# Mutating a minibinder against a DUF4760 domain-containing protein

The starting design is a 73-residue minibinder whose two helices, joined by a loop, lie against a largely helical face of a DUF4760 domain-containing protein. All structures and binding effects described here are computed, not measured.

Target sequence: MKLTTTSEMPQSAPLDNIEWWKLGVQAGAYAITWVIVFVGWRVNSAQNDRRDARKEVREYVDATAALIREAESHGMSFLSKDEADLSLYWATYFAVQRIDISTLPLPNISDVTRQLVSFRKLMTNKVTIGPESPLPPAADRRHLMFEVSRGANKFIAVLEDGYRKRYPLR

Starting binder: GKEELEELLEFLEEFEEYLFELADDYEEEVDDYVDEYGDGNKEVLKFFQRVDQEIFDLKFINRIMIYIVKKAL

Folding the sequences together gives this model.
Amino acid sequence: MKLTTTSEMPQSAPLDNIEWWKLGVQAGAYAITWVIVFVGWRVNSAQNDRRDARKEVREYVDATAALIREAESHGMSFLSKDEADLSLYWATYFAVQRIDISTLPLPNISDVTRQLVSFRKLMTNKVTIGPESPLPPAADRRHLMFEVSRGANKFIAVLEDGYRKRYPLR
Amino acid sequence: GKEELEELLEFLEEFEEYLFELADDYEEEVDDYVDEYGDGNKEVLKFFQRVDQEIFDLKFINRIMIYIVKKAL
Repeated sequence: MKLTTTSEMPQSAPLDNIEWWKLGVQAGAYAITWVIVFVGWRVNSAQNDRRDARKEVREYVDATAALIREAESHGMSFLSKDEADLSLYWATYFAVQRIDISTLPLPNISDVTRQLVSFRKLMTNKVTIGPESPLPPAADRRHLMFEVSRGANKFIAVLEDGYRKRYPLR
Repeated sequence: GKEELEELLEFLEEFEEYLFELADDYEEEVDDYVDEYGDGNKEVLKFFQRVDQEIFDLKFINRIMIYIVKKAL
């Protein structure tokens, strides 16, 4: 038995690529996606407020950065071990899962989305690979530790850039 | 039985390989969209965030299933 939901993104018309991708994934997740979007929209609408909005956005950015640093820390701990540690494997995975940018009111949300997708892929396709948590080779582990650090720093830098763009003046 | 568990494991490992490729392809599509349209449509970007989460969740569940099946063998 094969699950062959291949979403081959076309290299021609850009809007057709997006429409095809949406359709290709919708078979498995359409109803769930609509429920999540609807709930997210209501939650996001309720959070905006007043003269303390700048401080509130700062707190959201800081909380998101803390989650990114937590995922970085777990991934670094996992990569630094001589043997695969299953507890650290799953802790890294769960820490990445908790990163949520849906409530961030930043003007560069496209760049933030790109970084989220890139960081999740780094942490789950390269760092925590294999169902029995085999460690990558030692040389690869050192390189991955640099990649994790750079990925986390870049993601946080994009968050900070968005905050500065939203609140640029002193 | 054991034979059925071995067949299930083979399927789960094939699906894992597919999900890794899907994640690579998906990152590329998100990059292409952002490079071309930027912040043009926030609802499309939210949809991209949601789909990324679903791919992540499928990889997670599939990895758990592989671990469980291997322990049963």

The binder's first helix offers acidic side chains to target K121 and R114, and its loop meets target N108 to S110. The second helix runs past target T113 and R120 to an aromatic patch of W90, Y93 and F94. Each variant is built from, and compared with, the best binder so far, called the working design.

## A23->Y

Introduced into this binder, A23->Y is predicted to be neutral for binding. The first-helix alanine only grazes target K121 and N125, whereas tyrosine rests against V117, R120 and K121. However, the binder shifts and its F60 loses a backbone hydrogen bond to target Y93, perhaps cancelling the gain. Alanine stays.

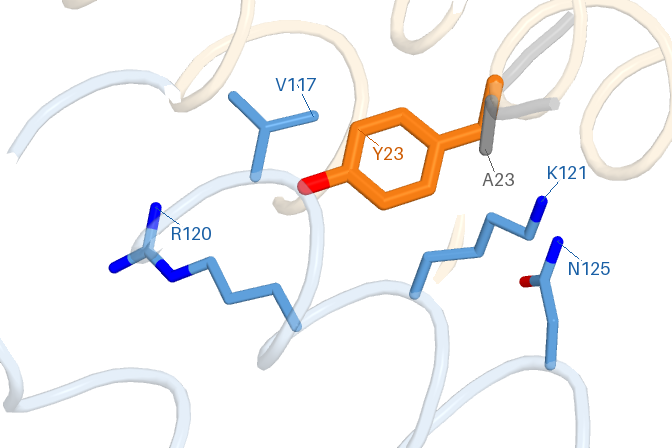
A23->Y near target V117, R120, K121 and N125, with the old side chain gray, the new one orange and target residues blue. Here and below, any dashes link polar atoms that lie close in one sampled model; some don't hold up in repeat predictions, and the text doesn't count them.

## D39->L and R63->M

The predicted verdict on D39->L with R63->M is much worse binding. In the loop, D39 hydrogen-bonds to target I109 and S110; on the second helix, R63 bonds to target Y89 and the backbone of T124 and T128. Neither nonpolar replacement can do likewise, which may explain why no reliable pose emerges. Both are discarded.

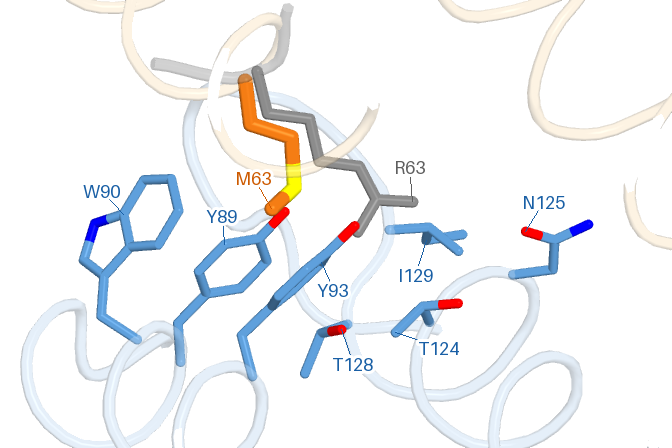
R63->M overlaid on the earlier pose, near target Y89, Y93, T124 and T128.

## Y18->Q and E29->H

The variant with Y18->Q and E29->H is expected to bind about as tightly as the working design. Neither first-helix position touches the target consistently, before or after. A shifted pose adds some packing elsewhere without evident benefit, and the pair is not kept.

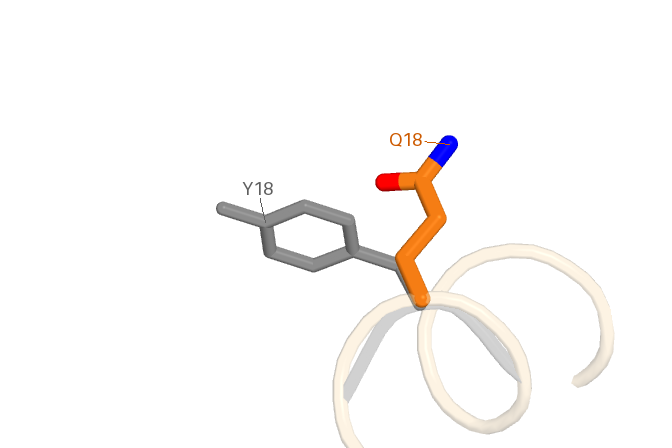
Y18->Q, with no target residue near enough to be drawn.

## Y26->F and E27->L

Introduce Y26->F and E27->L, and predicted binding improves. On the first helix, F26 keeps the contact with target V117. L27 still lies against target V117, S118 and K121, but gives up glutamate's hydrogen bond and salt bridge. As the pose shifts, binder V30 reaches target R114 and binder L45 reaches I109, while binder R63 loses its bond to Y89.

A more nonpolar surface may suit V117 and the hydrocarbon stem of K121, although neither mutation can be credited separately. Both enter the working design.

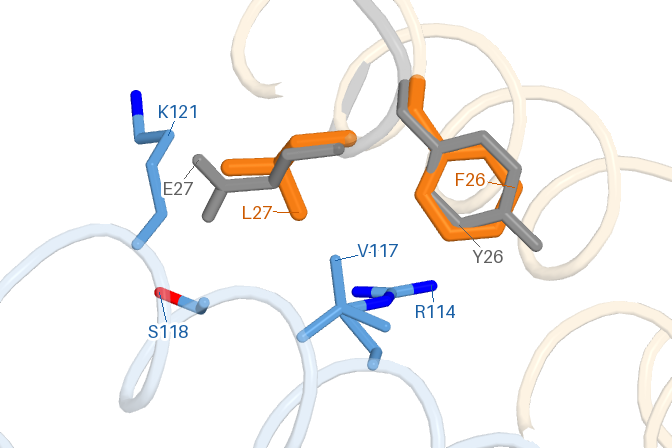
Y26->F and E27->L beside target R114, V117, S118 and K121.

## V30->A

Once V30->A is introduced, the modelled interaction weakens sharply. This first-helix valine leans on target R114, and the variant has no dependable pose. Alanine is probably too short to supply that packing, so valine remains.

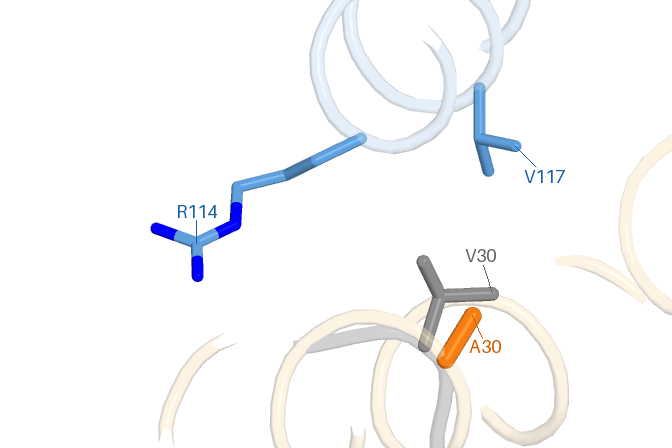
V30->A overlaid on the earlier pose, near target R114 and V117.

## E16->I

With E16->I, the computed complex seems far more loosely bound. The first-helix glutamate only brushes target I129, and isoleucine makes no lasting contact. The binder moves, gaining packing through F48 but losing the contacts of F20 with target N125 and the salt bridge from D24 to target K121. Those losses may matter, but the local contacts do not explain the movement. The mutation is dropped.

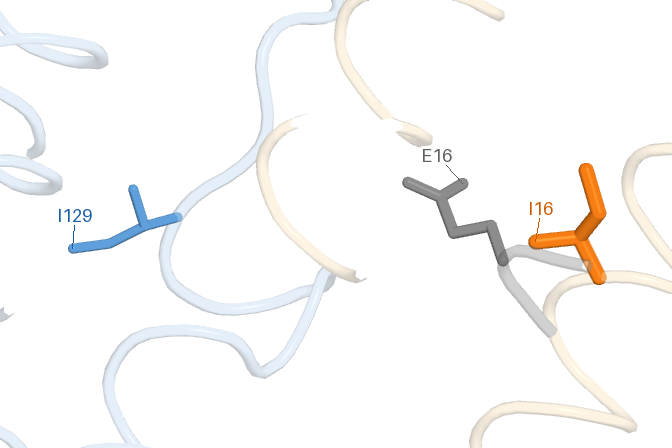
E16->I near target I129.

## V34->L

Introduced into the working design, V34->L is a large predicted setback for binding. Late in the first helix, valine fits against target S110 and R114. Leucine yields no credible pose, perhaps because its extra length crowds the site. Valine is retained.

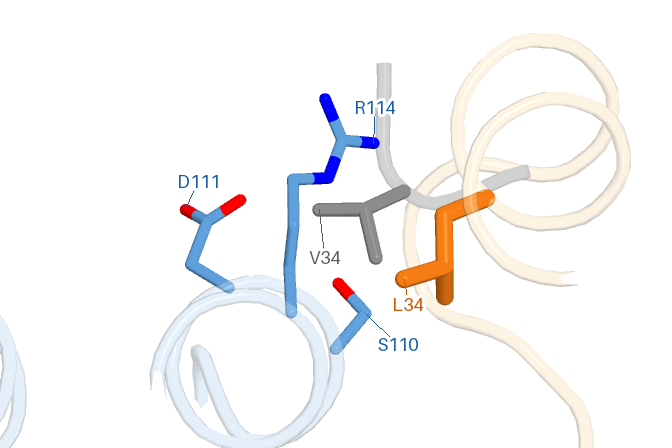
V34->L beside target S110, D111 and R114.

## F56->N and K59->S

For F56->N with K59->S, the computed verdict is worse binding. On the second helix, F56 spans target Y93, V96, Q97, R120 and T124, while asparagine touches and hydrogen-bonds to Q97 alone. S59 trades lysine's bonds to target T124 and N125 for one to Y93, and the pose shifts. The new bonds apparently cannot repay the lost coverage and reach, and neither mutation is kept.

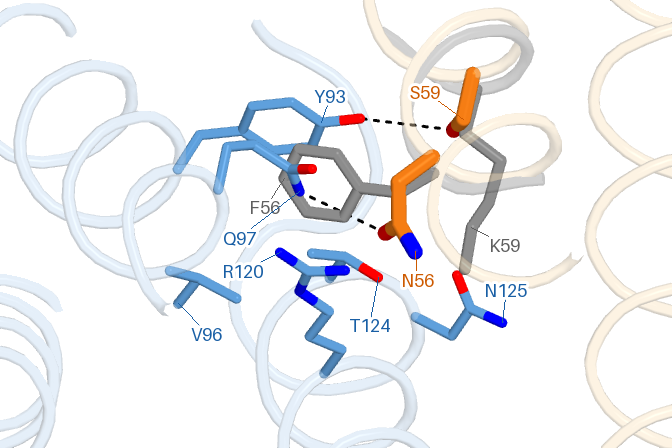
F56->N and K59->S among target Y93, V96, Q97, R120, T124 and N125.

## D52->W and R63->M

The variant with D52->W and R63->M is expected to bind far less tightly than the working design. These second-helix mutations remove the salt bridge from D52 to target R120 and the bonds from R63 to target Y93 and the nearby backbone. No trustworthy pose results, and both are rejected. R63->M is again suspect, but has not been separated from its partners.

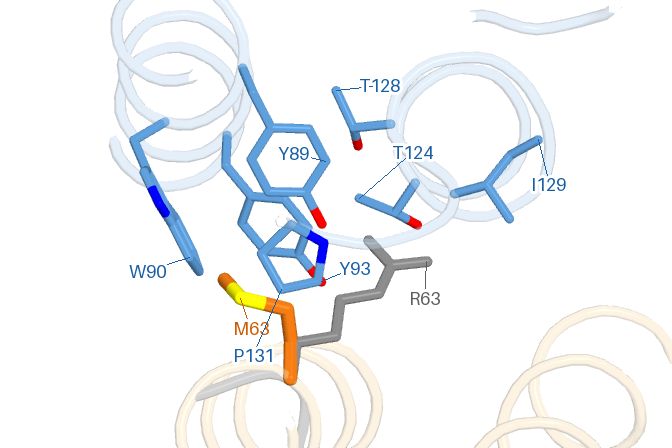
R63->M overlaid on the earlier pose, near target Y93, T124, T128 and I129.

## L8->M and D39->Y

Introduce L8->M and D39->Y, and predicted binding declines steeply. L8, early in the first helix, has no regular target contact, whereas D39 bonds to the backbone of target I109 and S110. Aspartate suits the exposed amides at the start of a helix, so its loss is the likelier reason that the variant cannot be placed reliably. Neither mutation is kept.

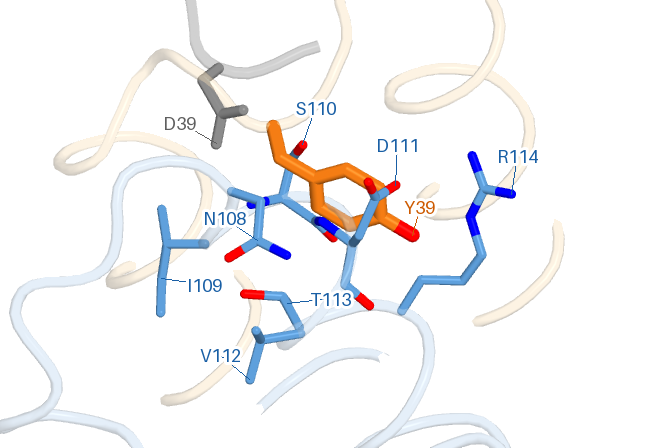
D39->Y overlaid on the earlier pose, beside target N108 through R114.

## D24->T

Once D24->T is introduced, the computed interaction weakens greatly. The first-helix aspartate forms a salt bridge with target K121, which neutral threonine cannot replace, and the pose becomes uncertain. With binder E27 already gone, this charge pair may be especially valuable. Aspartate stays.

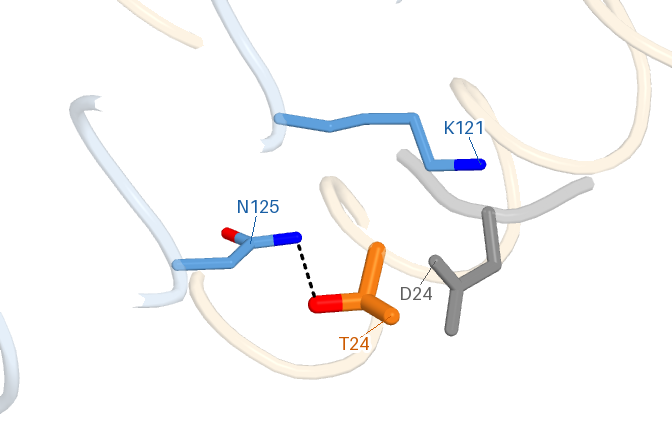
D24->T near target K121 and N125.

## Q49->S

With Q49->S, the modelled complex seems much more loosely bound. Glutamine extends from the second helix to touch target I101 and hydrogen-bond to T113. Serine is polar too, but probably cannot span the gap, and no convincing pose is found. Glutamine remains.

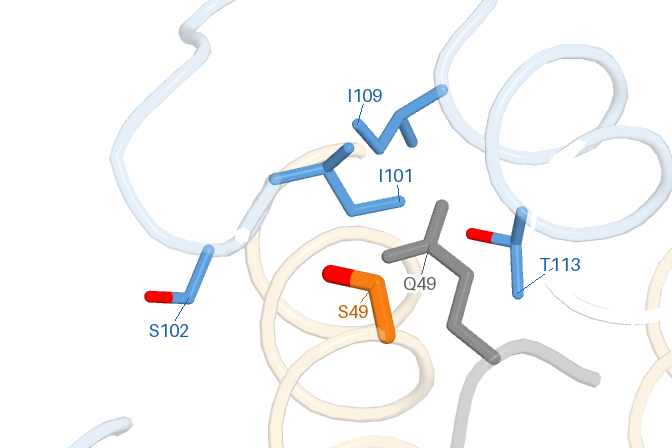
Q49->S near target I101, S102, I109 and T113.

## L45->F and Q49->E

Introduced together, L45->F and Q49->E are a major setback for predicted binding. On the second helix, phenylalanine may crowd target I109 and S110 where leucine fits. Glutamate preserves glutamine's length, but brings a charge beside target I101 and cannot donate a hydrogen bond to T113. Either could account for the unsettled pose, and both are discarded.

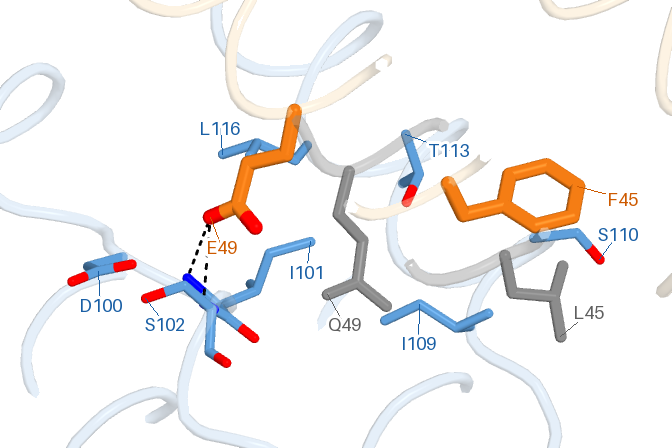
L45->F and Q49->E near target I101, I109, S110 and T113.

## E4->R

The predicted verdict on E4->R is steady binding. Near the start of the first helix, glutamate only skims target I18, and arginine finds no consistent partner. The position seems too peripheral for charge reversal to matter, despite a shift in pose. The working design is unchanged.

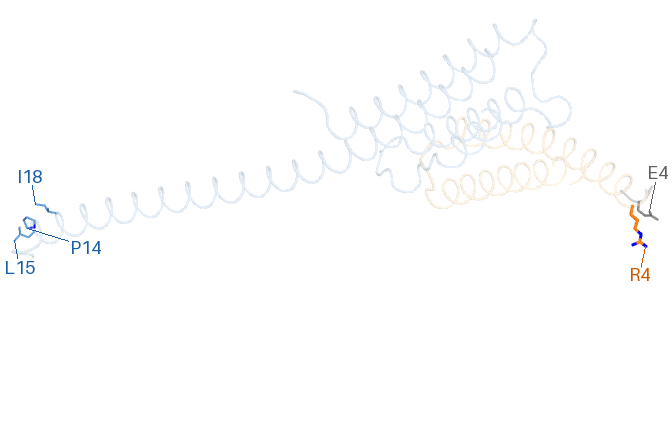
E4->R near target P14, L15 and I18.

## E16->R

Taken alone, E16->R is predicted to bind the target more tightly than the working design does. Arginine lightly touches the target loop at I129, G130 and S133, and in the adjusted pose binder K59 gains packing against target T124. These light contacts explain little. A long, positive side chain may suit a loop carrying target E132 better than glutamate or isoleucine does. The mutation is carried forward.

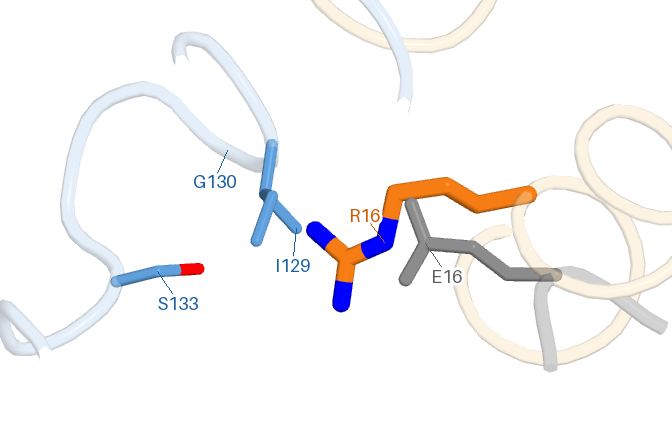
E16->R beside target I129, G130 and S133.

## D35->W and E43->G

Introduce D35->W and E43->G, and the result is a severe decline in computed binding. Tryptophan removes a first-helix salt bridge to target R114. E43 has no stable target contact, but glycine could loosen the second helix. With no reliable pose and two mutations at once, the cause remains open. Both are dropped.

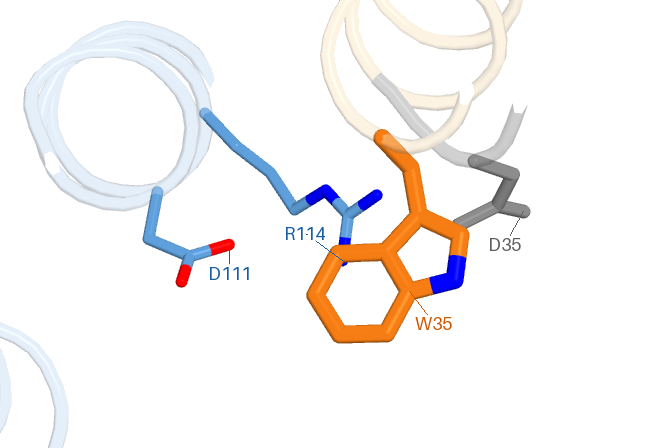
D35->W overlaid on the earlier pose, near target D111 and R114.

## F60->L and R63->N

Once F60->L and R63->N are introduced, the modelled interaction strengthens. L60 preserves the second helix's contacts with target W90, Y93 and F94, so a ring appears unnecessary here. N63 touches less of the target than arginine, but keeps the backbone bond to I129 and the packing on P131, and adds a hydrogen bond to Y89.

A compact amide may fit this polar site while offering bonds that methionine cannot, though the gain could come from either mutation. It comes despite binder F56 losing contact with target R120 and binder E13 approaching the like-charged target E132. Both mutations are kept.

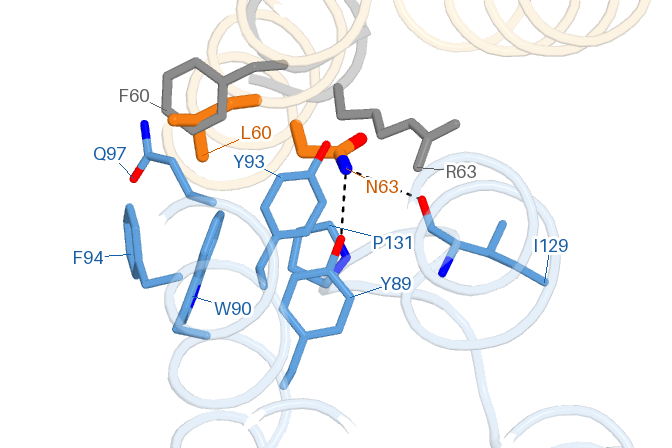
F60->L and R63->N among target Y89, W90, Y93, F94, I129 and P131.

## The design with E16->R, Y26->F, E27->L, F60->L and R63->N

The best design carries these five mutations and is predicted to bind far better than the start. In its confidently modelled interface, binder R16 forms a salt bridge with target E132.

Final binder: GKEELEELLEFLEEFREYLFELADDFLEEVDDYVDEYGDGNKEVLKFFQRVDQEIFDLKLINNIMIYIVKKAL

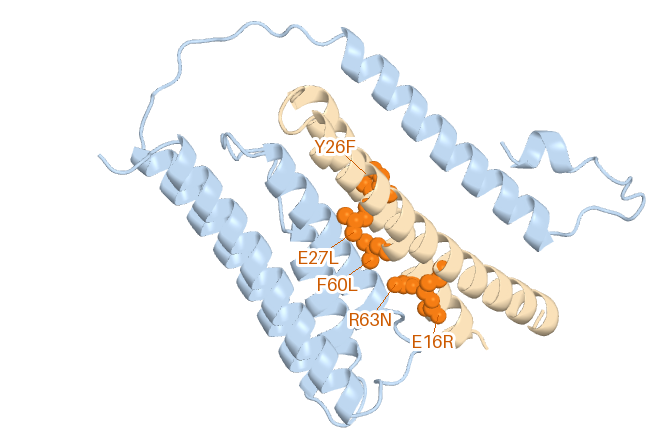
The final complex, with the target pale blue, the binder pale orange and the mutated side chains as orange spheres.

## What this target wants from a binder

The predictions favor acidic side chains facing the target's basic ones: binder D24 opposite K121, D31 and D35 opposite R114, and D52 opposite R120. Among these, only D24 is tested alone. Between the charges they favor closely fitted nonpolar residues, with F26 and L27 over target V117 and valines at binder positions 30 and 34. Binder F56 and L60 cover the region around target Y93.

At the polar sites, the favored binder has aspartate at 39 for the target's exposed backbone, glutamine at 49 for T113, lysine at 59 for T124 and N125, asparagine at 63 for Y89 and I129, and arginine at 16 near E132.

The predictions argue against alanine at 30, leucine at 34, serine at 49, threonine at 24 and isoleucine at 16. Less directly, the paired variants discourage bulky replacements for the interface aspartates, small polar residues at 56 and 59, phenylalanine at 45 with glutamate at 49, and methionine at 63.